# Mutating a minibinder against SixA

The target is phosphohistidine phosphatase SixA from Planctomycetaceae.

Target sequence: MELIIIRHGKAENAGVVPGGDSARPLTEHGSHQFRKVAKWIGKHQSAPDLILHSPLVRTTQTAQILRDVVELDDDLCCPQNWLGFGLNLDALISHVRSTACERIAVVAHMPDVARCTADLIGGGAITFKPGNAACIQFDSLIGIGQGSLKWHLSAPLF

Starting binder sequence: NQLERFVARFGERFPEFRDTMRRILDEFADIERNRENAAERAAELIESVQEALERVRESGARATDARQRRLFALGEQFLQVIRHRLRRLARQ

All structures and changes in binding described here come from prediction, not measurement.

## Glutamate in place of Gln77

This mutation, in the binder's fourth helix, is predicted to be neutral. Gln77 rests against target Leu50. Glutamate keeps that contact, reaches the target's Cys101 and hydrogen-bonds to its His95 and Thr99, while binder Arg88 loses a hydrogen bond to the target's Glu71 backbone. Extra contacts need not bring a net gain, and the starting design remains the current lead.

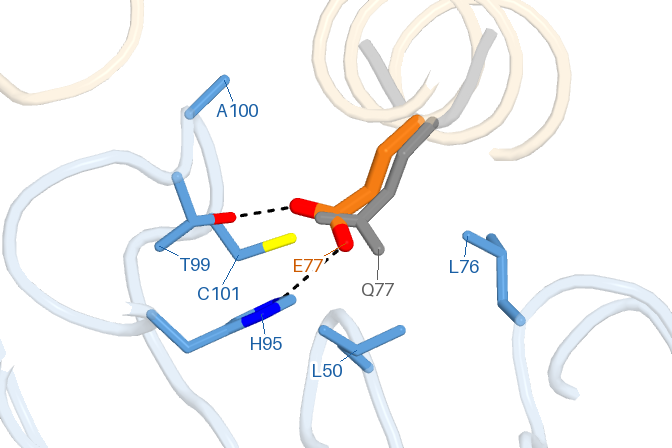
Glutamate (orange) in place of Gln77 (gray), with target residues in blue, including Leu50, His95 and Thr99. Here and below, any dashes link polar atoms that lie close in one sampled model; the text counts only contacts that most of the models share.

## Methionine in place of Gln80

Predicted binding hardly changes. Methionine lies against target Asp75 and Leu76 as glutamine does, but gives up the hydrogen bond to Asp75, suggesting that this bond is dispensable.

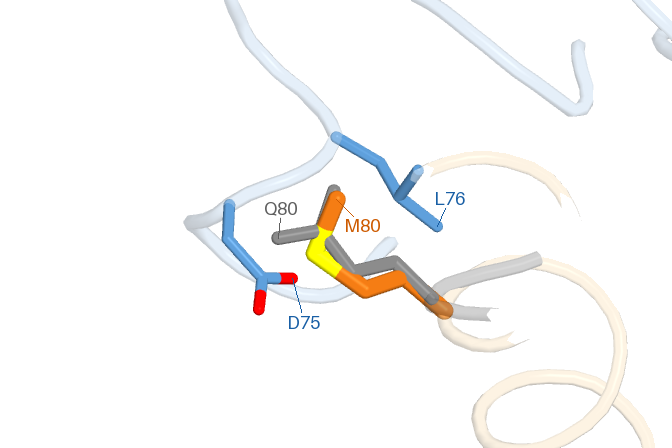
Methionine in place of Gln80, beside target Asp75 and Leu76.

## Valine in place of Phe78, methionine in place of Gln80, phenylalanine in place of Arg87

This candidate underperforms badly in silico and cannot be placed reliably on the target. In the current lead, Phe78 touches target Ala100 and Arg87 forms a salt bridge with target Asp73. Since the methionine is tolerated alone, suspicion falls on shrinking the ring, removing the charge, or both.

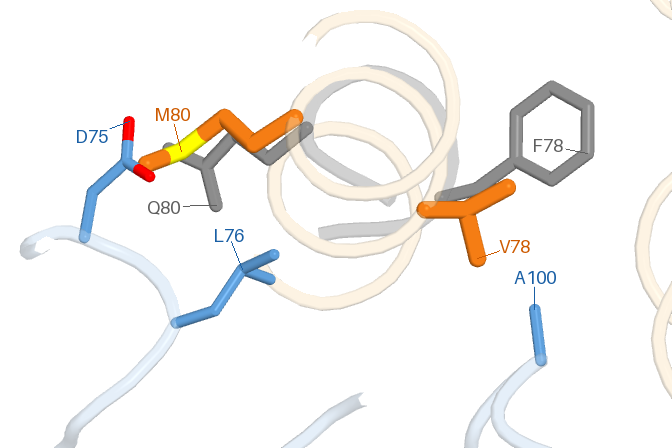
Methionine in place of Gln80 and valine in place of Phe78, overlaid on the earlier pose near target Asp75, Leu76 and Ala100.

## Glutamate in place of Arg85

Reversing this charge is expected to hurt severely, and no dependable binding arrangement emerges. Arg85 pairs with target Asp49, so glutamate would probably replace attraction with repulsion.

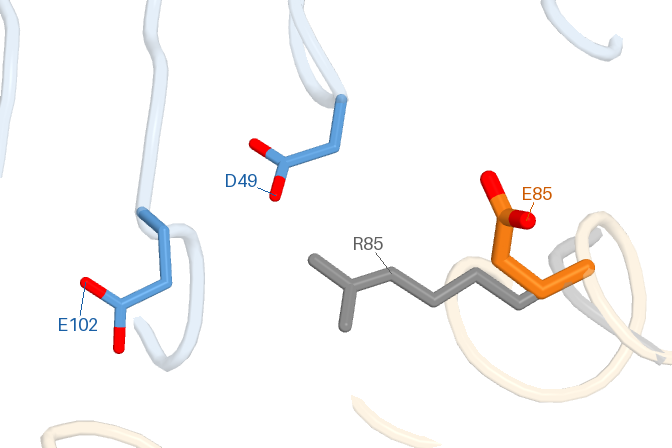
Glutamate in place of Arg85, overlaid on the earlier pose near target Asp49 and Glu102.

## Histidine in place of Arg85

Histidine is predicted to be neutral. It only grazes target Asp49, and the salt bridge is gone. Comparing the two mutations here suggests that losing the positive charge costs much less than introducing a negative one.

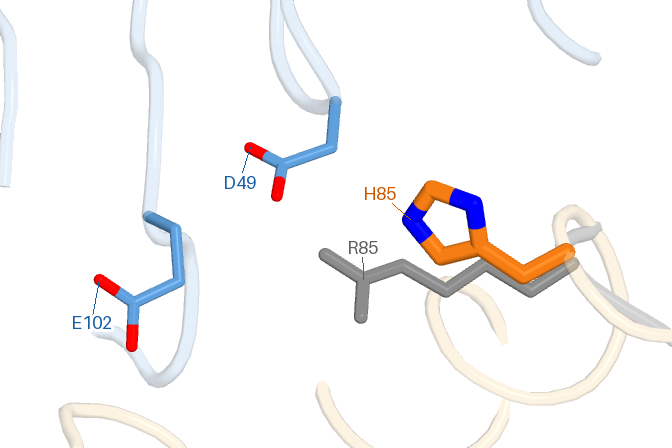
Histidine in place of Arg85, with target Asp49 and Glu102.

## Isoleucine in place of Leu3, valine in place of Arg9, threonine in place of Val81

Together these are predicted to be strongly deleterious, leaving the binder's placement uncertain. Beforehand, Leu3 meets target Ala100, Arg9 brushes target Arg97, and Val81 sits against target Leu76. Threonine's hydroxyl may suit that last, nonpolar contact poorly, but its effect is not isolated.

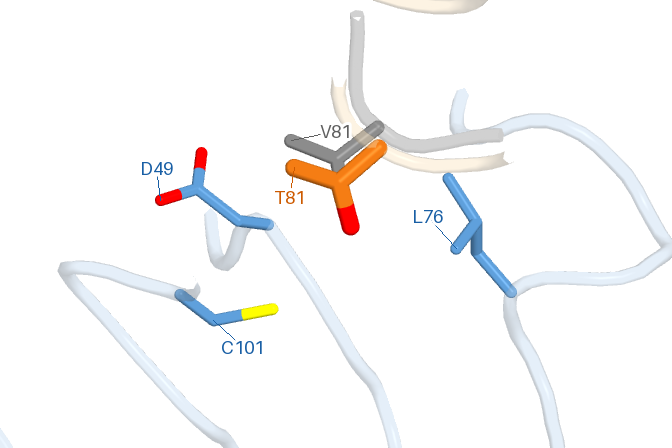
Threonine in place of Val81, with target Asp49, Leu76 and Cys101.

## Aspartate in place of Gln80

Aspartate is predicted to destabilize the complex greatly, and yields no trustworthy bound structure. Gln80 hydrogen-bonds to target Asp75. Because methionine drops that bond harmlessly, repulsion between the two aspartates is the likelier problem.

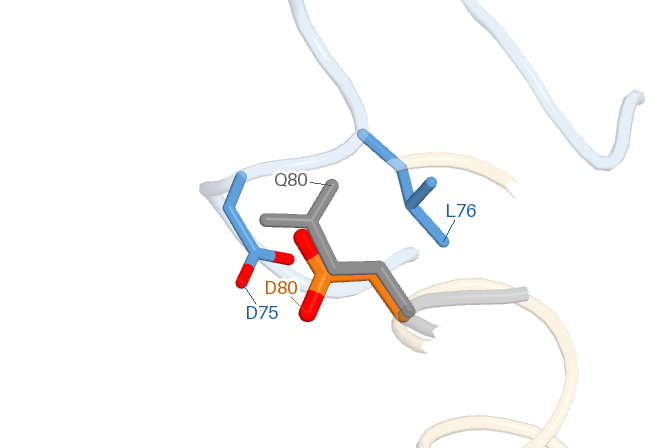
Aspartate in place of Gln80, overlaid on the earlier pose beside target Asp75 and Leu76.

## Arginine in place of Gln2, asparagine in place of His84

The pair roughly ties the current lead in silico and is not kept. Gln2 lies along target Ala100, Cys101 and Glu102; arginine hydrogen-bonds to the target backbone at Val96, Thr99 and Cys101. Asparagine retains histidine's neighbours but bonds to the backbone of target Asp73 instead of its side chain. Elsewhere, binder Arg91 gains a salt bridge with target Glu71, binder Phe78 leaves target Ala100, and binder Arg85 nears the like-charged target Arg103. Gains and losses may cancel.

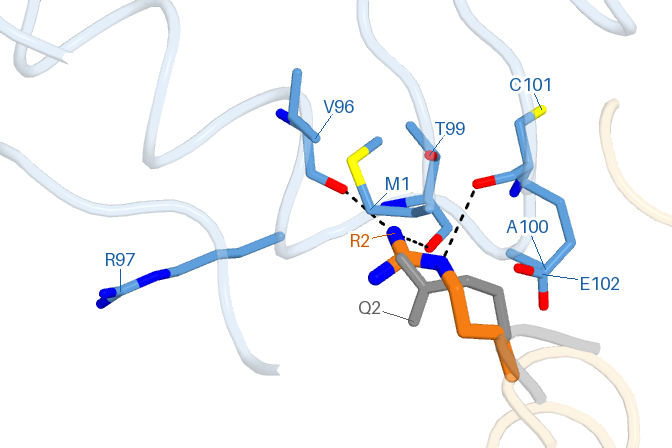
Arginine in place of Gln2, with target Val96, Thr99 and Cys101.

## Glutamine in place of Leu3

This candidate is predicted to bind more tightly and becomes the current lead. Both side chains touch target Ala100, and binder Arg88 loses its hydrogen bond to the target's Glu71 backbone, so the contacts do not explain the gain.

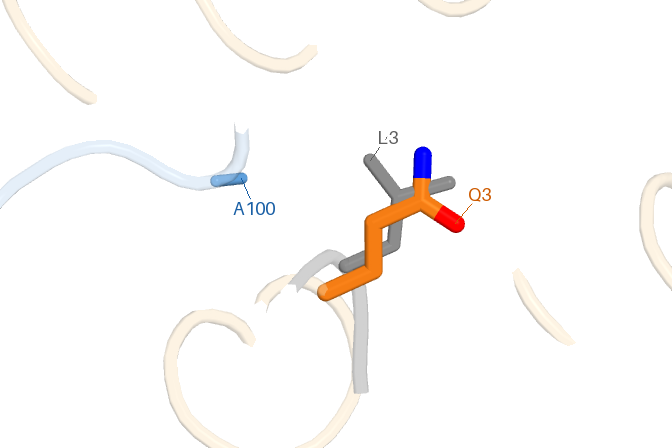
Glutamine in place of Leu3, beside target Ala100.

## Lysine in place of Arg9

Lysine is expected to make little difference and is not carried forward. The faint contact with target Arg97 disappears, while binder Val81 gains one with target Asp49.

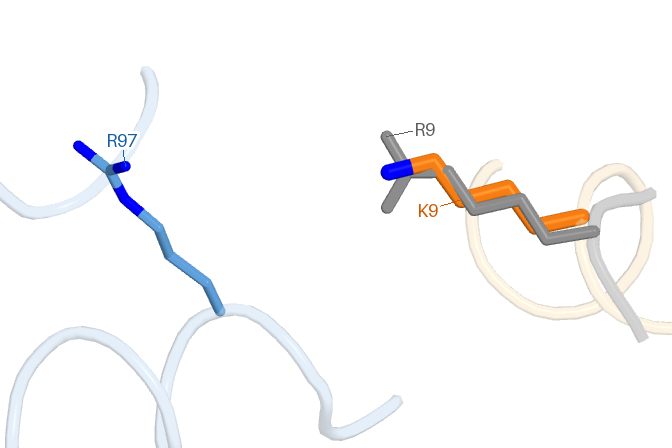
Lysine in place of Arg9, with target Arg97.

## Valine in place of both Gln3 and Gln77

With two valines, the binder is predicted to bind more weakly. They preserve the glutamines' contacts with target Ala100 and Leu50, respectively, although binder Gln2 slips off target Ala100. Valine's low helix propensity could matter at either site.

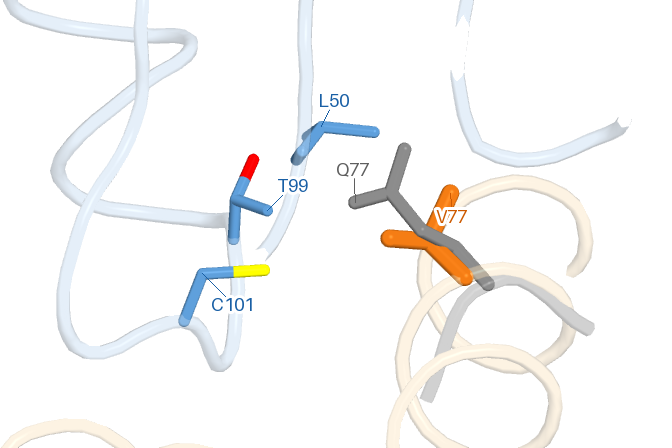
Valine in place of Gln77, with target Leu50, Thr99 and Cys101.

## Leucine in place of Phe6

This single mutation is predicted to be highly deleterious. Phenylalanine reaches from the first helix to cover target Ala100, whereas leucine scarcely gets there. Being hydrophobic is apparently insufficient without the ring's size and shape.

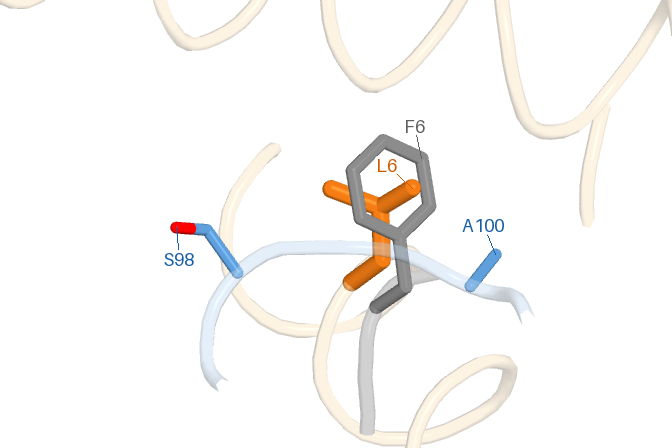
Leucine in place of Phe6, with target Ser98 and Ala100.

## Methionine in place of Val81

The computed effect is neutral, so valine stays. The longer side chain trades target Leu76 for Asp49 and Cys101, and binder Gln2 and Gln77 gain hydrogen bonds to target Thr99. There seems to be room here, but no reward for filling it with methionine.

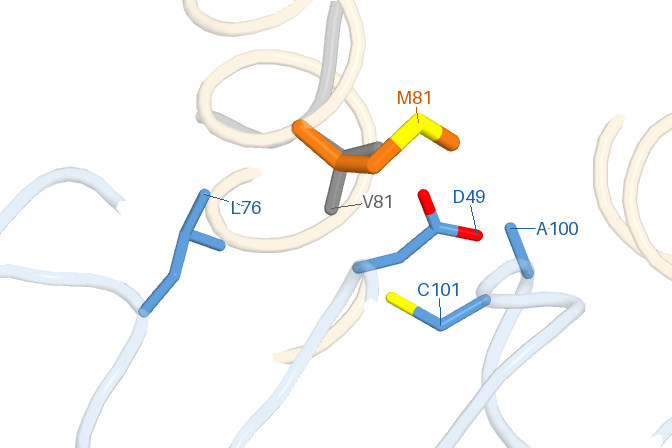
Methionine in place of Val81, with target Asp49, Leu76 and Cys101.

## Tyrosine in place of Leu74, glutamate in place of Gln77, arginine in place of Gln80

This combination is predicted to stabilize the complex, and all three join Gln3 in the current lead. Tyrosine keeps leucine's contact with target Ser98 and adds target His95. Glutamate again hydrogen-bonds to target His95 and Thr99. Arginine stays against target Asp75 and Leu76 and bonds to the Asp75 backbone, bringing positive charge to an acidic patch. Glutamate alone is neutral in the starting design, so the gain probably needs at least one of its companions.

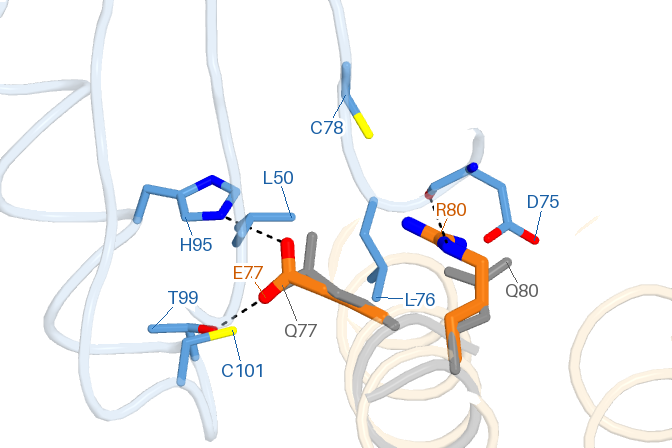
Glutamate in place of Gln77 and arginine in place of Gln80, with target Asp75, Leu76, His95 and Thr99.

## Alanine in place of Asn1, isoleucine in place of Gln2, methionine in place of Arg87

A large loss of affinity is predicted. Alanine gives up only a marginal contact with target Glu102. Isoleucine still touches the target but lacks Gln2's hydrogen bonds to target Val96 and Glu102, and methionine abandons the salt bridge with target Asp73. Either polar loss could be responsible.

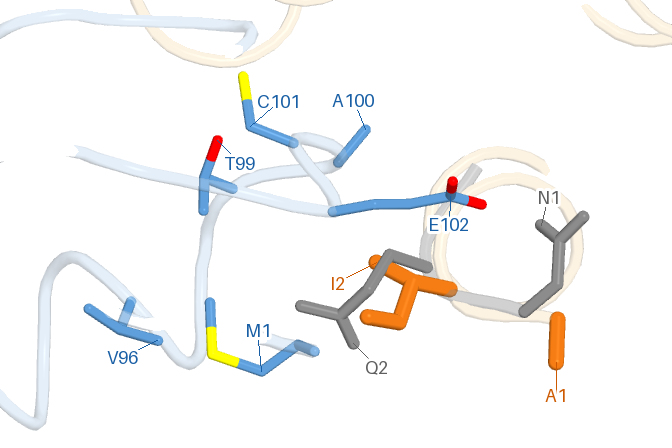
Isoleucine in place of Gln2 and alanine in place of Asn1, with target Met1, Val96, Ala100 and Glu102.

## Glutamine in place of Asn1, alanine in place of Arg5, glutamine in place of Arg83

These mutations are expected to hurt greatly. Gln1 gains a backbone hydrogen bond to target Glu102, Ala5 loses a glancing contact with target Leu141, and Gln83 forfeits the salt bridge with target Asp75. The broken bridge is the most plausible cause, though it is not tested alone.

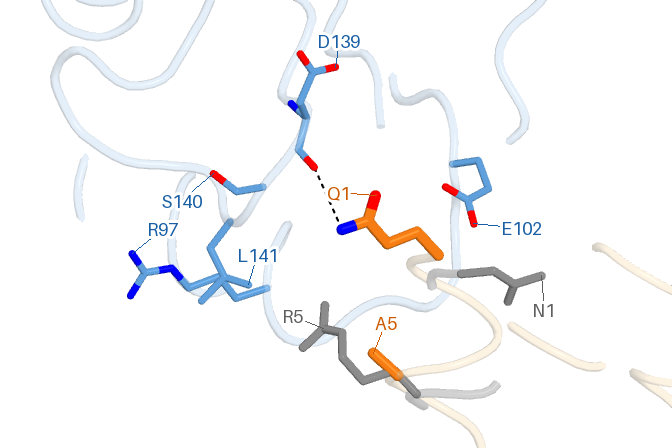
Glutamine in place of Asn1 and alanine in place of Arg5, with target Glu102 and Leu141.

## Arginine in place of Gln2, proline in place of Glu47

This candidate outperforms the current lead in silico and replaces it. Arginine keeps glutamine's hydrogen bond to the target's Val96 backbone, drops the one to Glu102, and adds others to the target backbone at Thr99 and Cys101. Its long side chain carries several donors, well suited to exposed carbonyls. Binder position 47, in the third helix, has no lasting target contact before or after. Arginine thus offers the visible explanation, but proline could act by reshaping the binder.

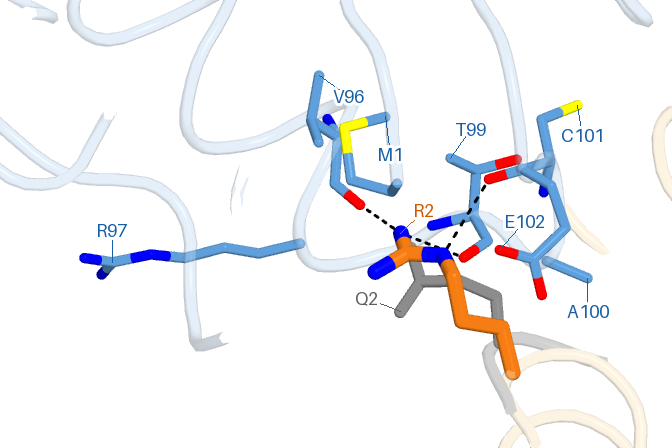
Arginine in place of Gln2, with target Met1, Val96, Thr99 and Cys101.

## Tryptophan in place of Tyr74, threonine in place of Phe78, glycine in place of Arg88

The resulting binder is predicted to bind far more weakly. Tryptophan keeps target Ser98 but loses target His95. Threonine still touches target Ala100, although binder Phe6 no longer does. Glycine removes a salt bridge and a hydrogen bond with target Glu71, and may loosen the helix. These effects cannot be separated.

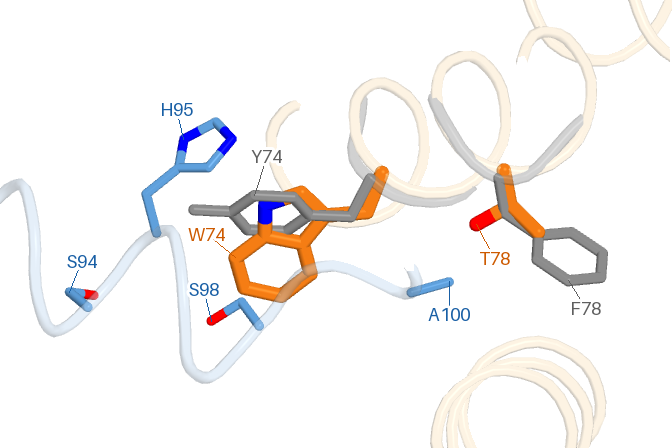
Tryptophan in place of Tyr74 and threonine in place of Phe78, with target His95, Ser98 and Ala100.

## The final design and what SixA favors

The best design carries Arg2, Gln3, Pro47, Tyr74, Glu77 and Arg80. It far outperforms the start in silico, with a confidently modelled interface.

Final binder sequence: NRQERFVARFGERFPEFRDTMRRILDEFADIERNRENAAERAAELIPSVQEALERVRESGARATDARQRRLFAYGEEFLRVIRHRLRRLARQ

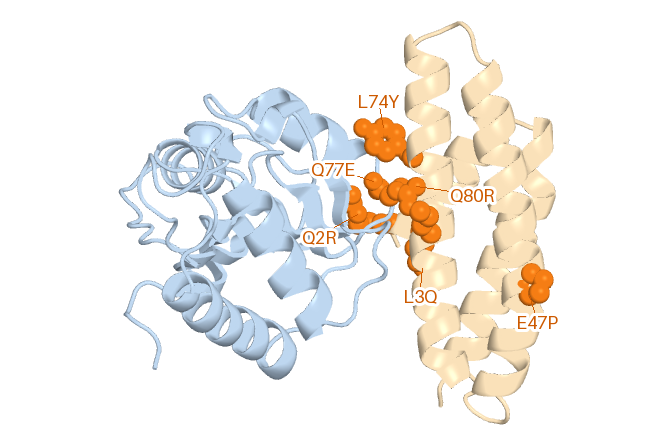
The final complex, with the target pale blue, the binder pale orange and the mutated side chains as orange spheres.

The predictions favor a fourth helix that presents positive charge to the target's acidic surface: binder Arg80 and Arg83 at target Asp75, Arg87 at target Asp73, and Arg88 at target Glu71. Binder Val81 and His84 rest on target Leu76, while the aromatic Tyr74 and hydrogen-bond acceptor Glu77 engage the region around target His95. On the first helix, they favor a long hydrogen-bond donor at position 2, glutamine at 3, and phenylalanine at 6, which joins binder Phe78 over target Ala100.

The clearest things to avoid are acidic side chains at binder positions 80 and 85, which tolerate methionine and histidine respectively, and leucine at 6. Removing Arg83, Arg87 or Arg88, or shrinking Phe78, also looks costly, though that evidence comes only from combined mutations.